# Designing a nanobody against the toxin RelE

The site considered here, on the addiction module toxin RelE from Chloroflexota, poses a problem of mixed chemistry. Strands and helices lie side by side, and acidic and basic side chains are interspersed with hydrocarbon surface. A binder has to cover the nonpolar parts while leaving nearby charges either paired or in water. All structures and outcomes described here are model predictions, and none comes from an experiment.

Target sequence: MKIELQYRGQKFNIYAIINDDGRCPSIDFLEQVKQNDPASHKSLVNLYTRHADHGPIKNIRKSRLLRGNLLEFKSRQGDRILYFYLPAGKTILTNGFHKGVPAETEYRKAERMREQFLREGENV

Starting nanobody: QVQLVESGGGLVQPGRSLRLSCAASGYSIDFNRVAWYRQAPGKQRELVASIYLGDRTDYADSVKGRFTISRDNGKNTVYLQMNSLKPEDTAVYYCNVNSERYWGQGTQVTVSS

A model of the two together, with the target as the first chain:
Amino acid sequence: MKIELQYRGQKFNIYAIINDDGRCPSIDFLEQVKQNDPASHKSLVNLYTRHADHGPIKNIRKSRLLRGNLLEFKSRQGDRILYFYLPAGKTILTNGFHKGVPAETEYRKAERMREQFLREGENV
Amino acid sequence: QVQLVESGGGLVQPGRSLRLSCAASGYSIDFNRVAWYRQAPGKQRELVASIYLGDRTDYADSVKGRFTISRDNGKNTVYLQMNSLKPEDTAVYYCNVNSERYWGQGTQVTVSS
Repeated sequence: MKIELQYRGQKFNIYAIINDDGRCPSIDFLEQVKQNDPASHKSLVNLYTRHADHGPIKNIRKSRLLRGNLLEFKSRQGDRILYFYLPAGKTILTNGFHKGVPAETEYRKAERMREQFLREGENV
Repeated sequence: QVQLVESGGGLVQPGRSLRLSCAASGYSIDFNRVAWYRQAPGKQRELVASIYLGDRTDYADSVKGRFTISRDNGKNTVYLQMNSLKPEDTAVYYCNVNSERYWGQGTQVTVSS
């Protein structure tokens, strides 16, 4: 499992998790959203670029701490991208989901990705 | 389905220029990282240039000042302008998106007298 830079900002750099099978759930989700709801896609991309350039989003309707180390960006349309922090100003995108999807499953996916990434860093 | 098609390679003399194109379908290049890699015979594939959202760019040290990555979002196409070509630039050039997941077929660049 690895991370790849997506956007370099003044305060944070945005990375996406790449799974061992080569899939990138966050980018795959953003492509899906772009096709189905371009305004929601733009909303999500603006949120993580604003976060990267200006620091954490203060409006809890747009970004918030969910639990532990897990946070979200939320579009006006209710689409979400989950993320966590790493040291040295890294914001790590994990997965996303649409409004109305049972969120707990997606939260656990993000937590497993974070745990695997950190565990692999300890063994190297 | 994601397809990447490189074009613009060829045989040129040292000091000349080439422009490579990567046309993408089934994948958006306007908000995603897009990269050019190259592989010379018997060598590992190496990163040449990347372009990110906001048109931020990164280059390998060996090509800085000579190569320029750019994109046309309307055509969903990424370019590599290669100036002042050297024999050391001889390689197959690949377009890449989604980390190591999607690759083009490659285009050969040969710089020789």

Residues are numbered sequentially along each chain, without an antibody numbering scheme. In the starting model, the nanobody's CDR1 loop lies mainly against the helical surface around target Ile27, Glu31 and Lys34. CDR2 meets the strand from target Leu5 to Arg8, and CDR3 reaches target Lys2, Glu4, Ile18, Arg23 and Asp28. Every substitution is in the binder, and each step is compared with the baseline, the best design up to that point.

## Step 1: N98I

N98I is predicted to be neutral for binding. Asn98, in CDR3, only grazes the target, whereas isoleucine rests against target Ile18 and Cys24. Binder Ser99 meanwhile loses its own contact with Ile18, so the change may largely redistribute packing. The starting design remains the baseline.

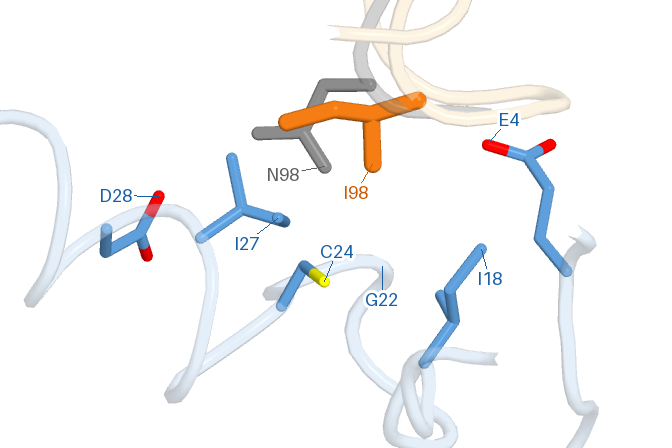
N98I beside target Ile18, Cys24 and Asp28, with the old side chain in gray, the new one in orange and target residues in blue. These views use one predicted model apiece and draw its polar contacts as dashes; some don't hold up in repeat predictions, and the text doesn't count them.

## Step 2: Y27H and N98I

Y27H with N98I on the target: a probable improvement, according to the model. In CDR1, Tyr27 lies against target Ile27, while the smaller histidine only brushes Ile27 and Glu31. Ile98 makes just glancing contacts this time. Binder Arg56 gains a salt bridge to target Asp53, and binder Arg101 loses one to target Asp28.

These contacts do not readily explain the gain. Since N98I alone is neutral, the histidine probably matters, either by itself or in combination. Both substitutions enter the baseline.

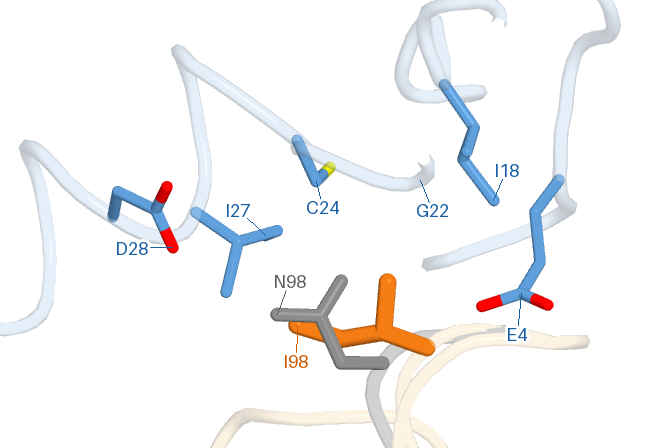
N98I with target Glu4, Ile18, Gly22, Cys24, Ile27 and Asp28.

## Step 3: N32I

As far as binding the target goes, N32I is predicted to be beneficial. This CDR1 position trades a hydrogen bond to target Glu31 for nonpolar contact with target Ile27. Around it, binder Phe31 also reaches Ile27, His27 settles against Glu31, and Arg33 gains a backbone hydrogen bond to target Gln6.

An exposed hydrogen bond is often worth little because water competes for both partners. Covering Ile27 with hydrocarbon plausibly pays better, and Ile32 is carried forward.

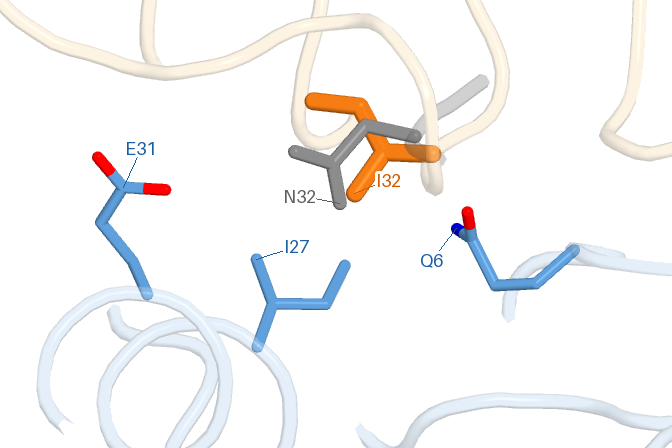
N32I among target Gln6, Ile27 and Glu31.

## Step 4: R56S

R56S in the binder is expected to raise affinity for the target. Arg56, in CDR2, forms a hydrogen bond to the backbone of target Arg8 and a salt bridge to target Asp53. Serine gives up both and scarcely reaches Arg8. However, binder Leu53 now makes a backbone-to-backbone hydrogen bond with target Gln6 and leans on target Tyr48.

A likely reading is that removing a long side chain lets CDR2 sit better against the strand, and it also takes a positive charge away from Arg8. Ser56 joins the baseline.

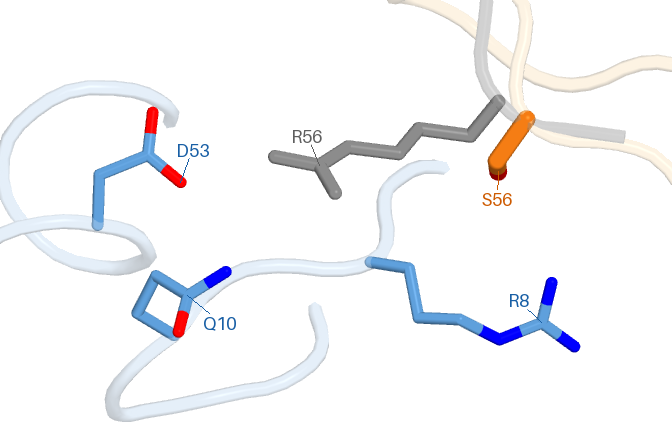
R56S near target Arg8, Gln10 and Asp53.

## Step 5: Y52K

Bottom line on Y52K: much poorer predicted binding. Tyr52, in CDR2, covers target Leu5 and Gln6. With lysine the model cannot place the binder reliably, so there are no new contacts to interpret. A flexible, charged chain is presumably a poor replacement for a broad ring here, especially with target Arg8 nearby. Tyr52 stays.

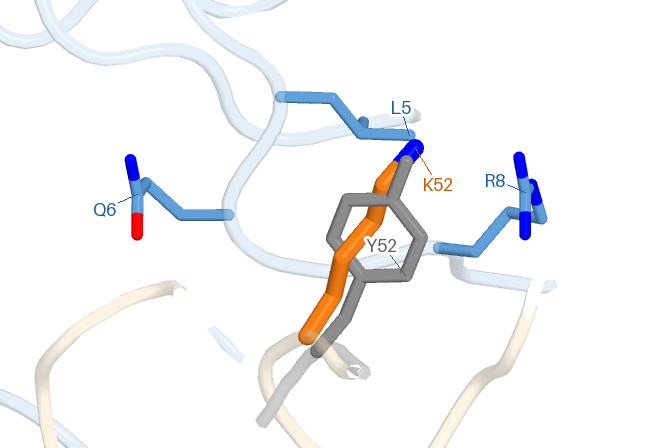
Y52K, with the variant laid onto the earlier design's pose, beside target Leu5, Gln6 and Arg8.

## Step 6: I32F

I32F is predicted to be strongly unfavorable for binding. Phenylalanine keeps the contact with target Ile27 and extends onto Glu31. Binder Ser28 then loses its hydrogen bonds to Glu31, and binder Phe31 comes away from Ile27. New contacts from binder His27 to target Gln35 apparently do not compensate.

The ring seems too bulky, displacing its CDR1 neighbors even though it is suitably nonpolar. The baseline keeps Ile32.

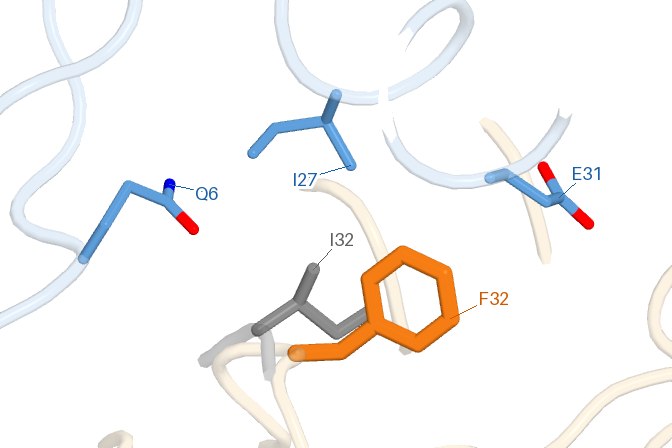
I32F with target Gln6, Ile27 and Glu31.

## Step 7: Y52R and L53K

Y52R with L53K on the target: a probable severe impairment in the model. In the baseline, Tyr52 covers target Leu5 and Gln6, while Leu53 nestles against target Tyr7, Tyr48 and Thr49. The variant has no dependable predicted placement.

Two positive charges on this largely uncharged surface would probably be costly to bury. The damage cannot be divided between them, although it echoes Y52K. Neither is kept.

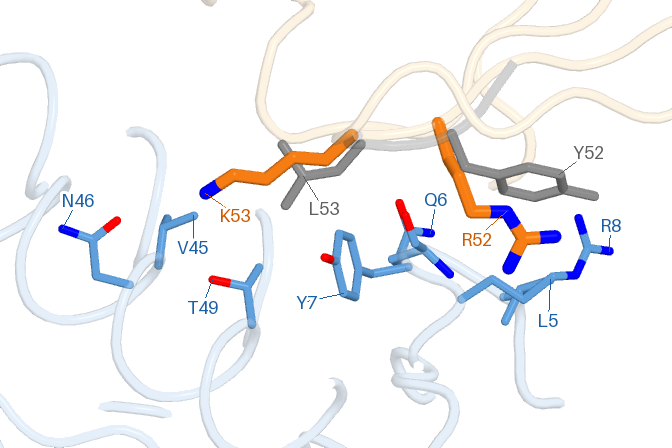
Y52R and L53K, with the variant laid onto the earlier design's pose, near target Leu5, Gln6, Tyr7, Arg8 and Thr49.

## Step 8: S99F

For binding the target, S99F is computed to be neutral. Ser99, in CDR3, has a hydrogen bond to target Lys2, a backbone hydrogen bond to Glu4 and contact with Ile18. Phenylalanine preserves the last two and spreads over Lys2 and Glu4, but the hydrogen bond to Lys2 goes, as does binder Glu100's salt bridge to it. Added packing may roughly offset the lost polar contacts. The baseline is unchanged.

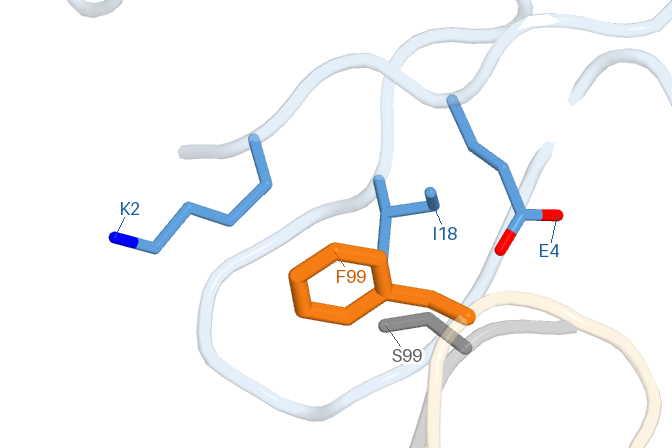
S99F beside target Lys2, Glu4 and Ile18.

## Step 9: S56Y

S56Y is expected to lower affinity for the target. Tyrosine lies against target Arg8, which serine hardly reaches. At the same time, binder Asp58 loses its salt bridge to Arg8 and binder Leu53 loses contact with target Tyr48. A ring against arginine is often a good pairing, but here it appears to disturb more useful interactions. Ser56 is retained.

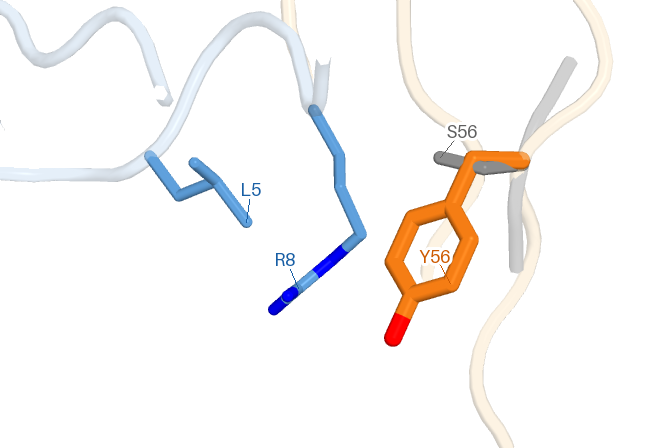
S56Y near target Leu5 and Arg8.

## Step 10: D30E

The predicted bottom line on D30E is poorer binding. Asp30, in CDR1, forms a salt bridge with target Lys34, whereas glutamate finds no lasting partner. Binder Phe31 moves off target Ile27 and Leu30 toward Lys34 and Val45, and binder Ser28 loses a hydrogen bond to target Glu31.

The charge is the same, so the extra methylene probably spoils the geometry of the ion pair and the loop around it. Asp30 stays.

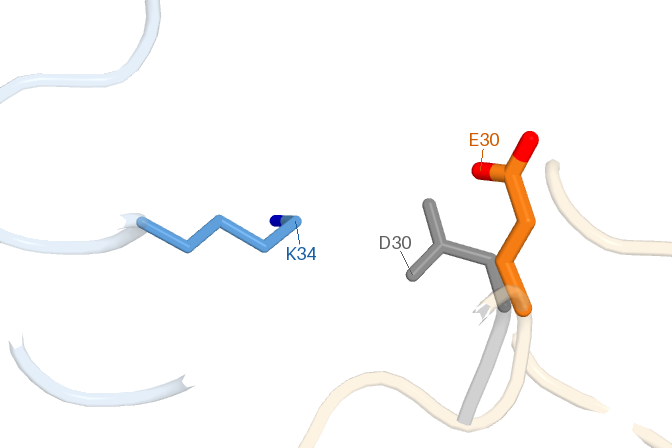
D30E beside target Lys34.

## Step 11: Y52V and I98V

Y52V with I98V is predicted to be unfavorable for binding. Valine at 52 still meets target Leu5 and Gln6, though with a smaller side chain. Ile98, which rests on target Ile27 in the current baseline, becomes a valine that only skims the surface. Binder Leu53 also loses target Tyr48.

Both substitutions remove nonpolar bulk, and either or both could be responsible. The pair is set aside.

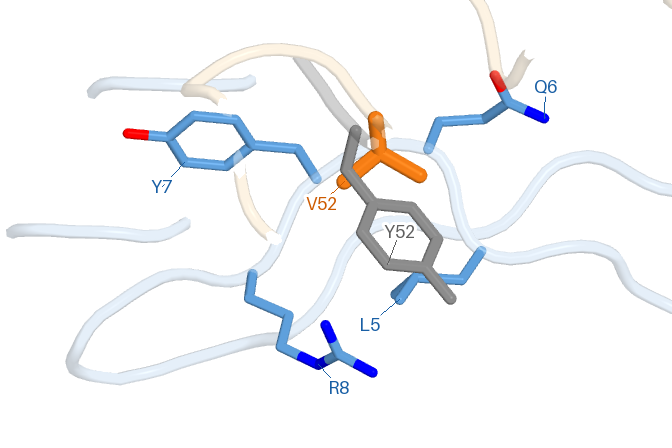
Y52V with target Leu5, Gln6, Tyr7 and Arg8.

## Step 12: S56G and R101G

S56G with R101G on the target: probably a large impairment, as modelled. Position 56 goes from slight contact with target Arg8 to no steady contact. In CDR3, Arg101 sits near the like charge of target Arg23 but forms a salt bridge with target Asp28 in this baseline. Glycine removes both and just brushes target Gly22.

The lost salt bridge may contribute, and glycines can also make loops more costly to order on binding. This step cannot separate those effects, and neither substitution is kept.

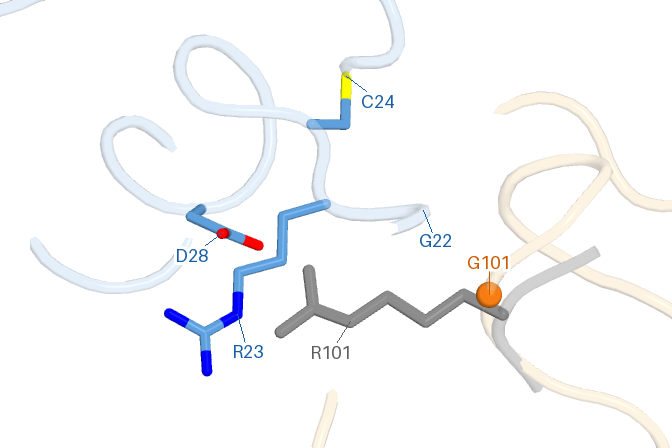
R101G near target Gly22, Arg23, Cys24 and Asp28.

## Step 13: F31M and E100P

As far as binding goes, F31M with E100P is predicted to be highly detrimental. Phe31, in CDR1, fits among target Ile27, Leu30, Glu31 and His41, while methionine reaches only His41 and Val45. Proline in CDR3 removes Glu100's salt bridge to target Lys2. The binder shifts on the target, and its Ser28 loses the hydrogen bonds to Glu31.

Losing the ring could unseat CDR1, and proline could distort CDR3, so neither can take the blame alone. The baseline stands.

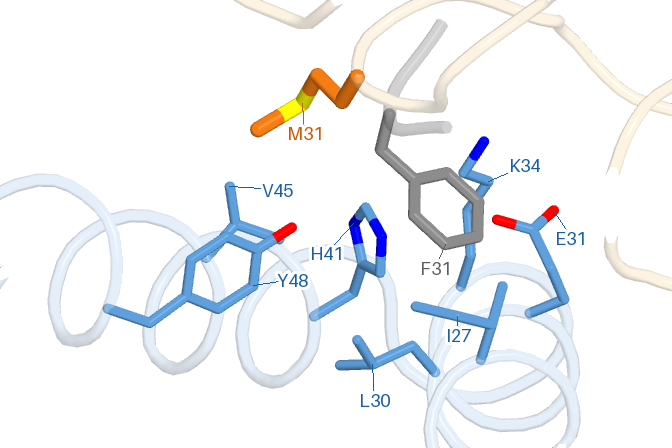
F31M among target Ile27, Leu30, Glu31, His41 and Val45.

## Step 14: E100Q

E100Q is expected to leave affinity for the target intact. Glutamine is similar in size to glutamate but uncharged, and it gives up the salt bridge to target Lys2 without finding another stable contact. That ion pair therefore seems to contribute little, and its loss alone is unlikely to explain the previous step. The baseline keeps Glu100.

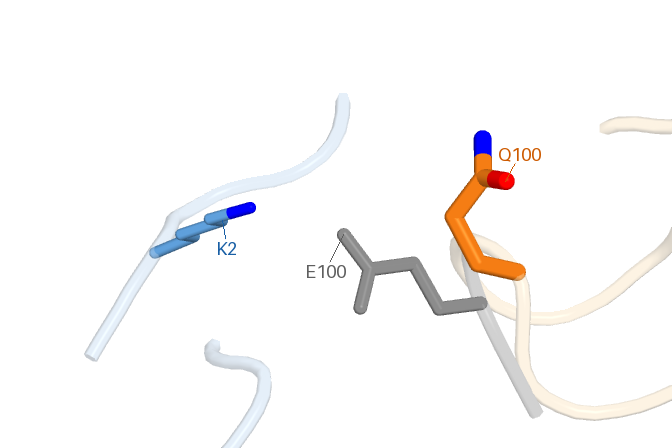
E100Q beside target Lys2.

## Step 15: I98W

Bottom line on I98W: poorer binding is predicted. Tryptophan keeps the contact with target Ile27 and adds Arg23 and Cys24, while binder Ser99 loses its hydrogen bond to target Lys2. The contacts give no clear cause, but the large indole may strain CDR3 at a position that accommodates asparagine and isoleucine. Ile98 stays.

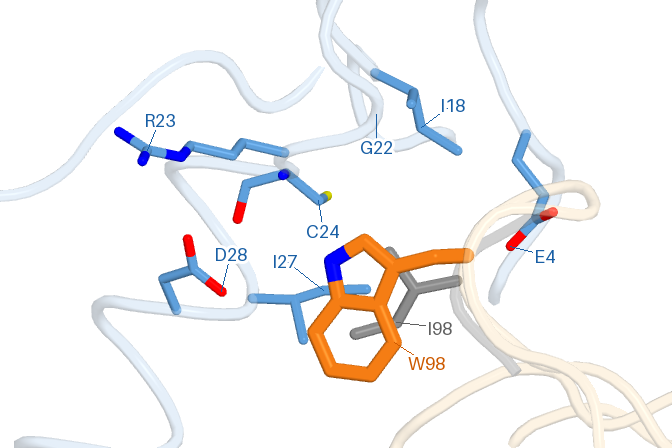
I98W with target Ile18, Arg23, Cys24 and Ile27.

## Step 16: E100R

E100R is predicted to be neutral for binding. Reversing the charge replaces the salt bridge to target Lys2 with a close approach of like charges. Arginine also lies along Lys2 and Ile18 and finds a new partner in target Asp20, which may balance the repulsion. Together with E100Q, this suggests that position 100 has little charge preference. The baseline does not change.

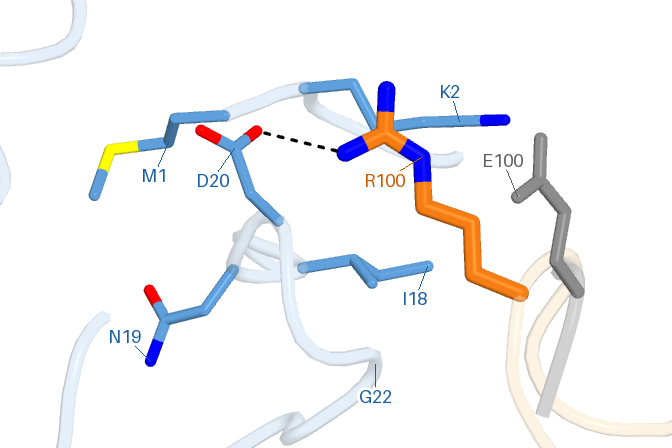
E100R near target Lys2, Ile18 and Asp20.

## Step 17: F31P

F31P on the target: a probable major impairment, by the model's account. The ring's contacts with target Ile27, Leu30, Glu31 and His41 give way to faint ones with Gln6, His41 and Tyr48. As a lone substitution, this is the clearest evidence that Phe31 matters, although proline's backbone restriction may add to the cost of losing the ring. Phe31 is retained.

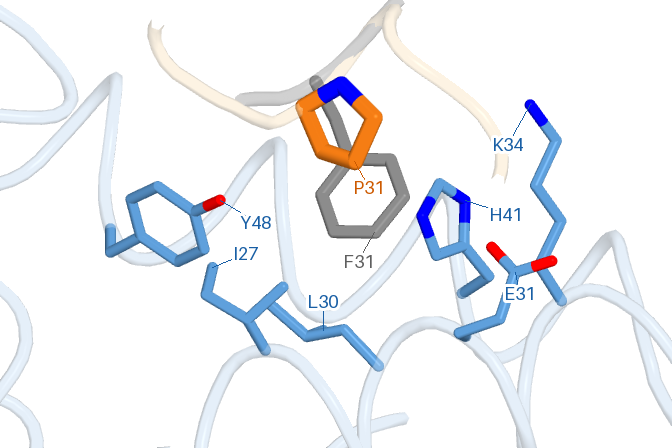
F31P among target Ile27, Leu30, Glu31, His41 and Tyr48.

## Step 18: S56L

Where binding the target is concerned, S56L is predicted to be detrimental. Leucine presses against target Arg8, which serine only grazes, and binder Leu53 loses both its backbone hydrogen bond to target Gln6 and its contact with Tyr48.

Arginine, tyrosine and leucine differ chemically, yet all fare worse than serine at 56 and all leave Leu53 off Tyr48. Size is the likeliest common factor. Ser56 stays.

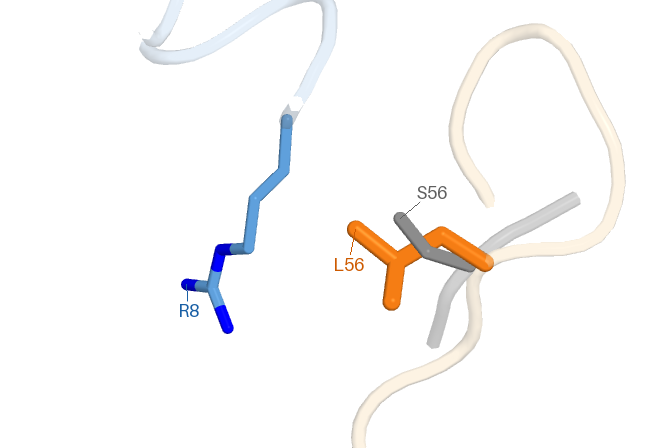
S56L beside target Arg8.

## Step 19: H27Y and I32S

H27Y with I32S is expected to lower affinity for the target. His27 rests on target Glu31, and the restored tyrosine adds contact with target Ile27 and a hydrogen bond to Asp28. Serine at 32 loses isoleucine's firm contact with Ile27. The result fits the earlier preference for a medium nonpolar residue at 32, but it does not isolate either substitution. Neither is adopted.

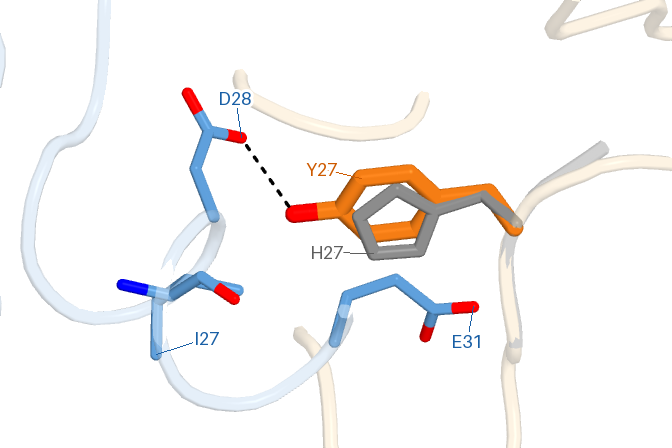
H27Y with target Ile27, Asp28 and Glu31.

## The resulting design

The best design is the baseline reached at step 4, carrying Y27H, N32I, R56S and N98I. Its predicted binding is far better than that of the starting nanobody, and its interface is modelled with confidence.

Final sequence: QVQLVESGGGLVQPGRSLRLSCAASGHSIDFIRVAWYRQAPGKQRELVASIYLGDSTDYADSVKGRFTISRDNGKNTVYLQMNSLKPEDTAVYYCNVISERYWGQGTQVTVSS

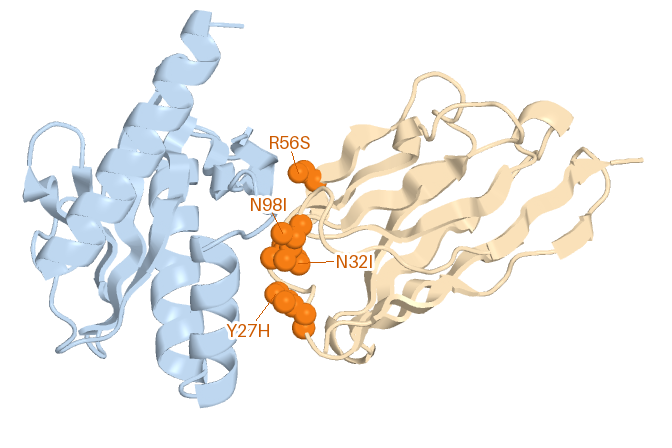
The final complex, with the target in pale blue, the binder in pale orange and side chains that differ from the start as orange spheres.

## What this target wants from a binder

On the helical surface, the predictions favor a closely fitted CDR1. Phe31 supplies a ring among target Ile27, Leu30, Glu31 and His41, and position 32 does best with a medium nonpolar side chain, isoleucine, against Ile27. Asp30 suits target Lys34 better than the longer glutamate, and Ser28 holds hydrogen bonds to target Glu31 that several weaker variants lose. His27 is favored, though it is never tested alone.

Along the strand, the predictions favor uncharged packing from binder Tyr52 and Leu53, with a small serine at 56 that appears to let Leu53 reach target Gln6 and Tyr48. Binder Arg33 and Asp58 pair with target Glu4 and Arg8, but neither binder position is varied. CDR3 is more permissive in places: position 99 accepts serine or phenylalanine, and position 100 accepts glutamate, glutamine or arginine.

The predictions argue against positive charge at 52, large side chains at 56, phenylalanine at 32, tryptophan at 98 and proline at 31. The paired changes S56G with R101G, and F31M with E100P, are also best avoided. Across this site, the models favor side chains that fit without displacing their neighbors over those that simply touch more of the target.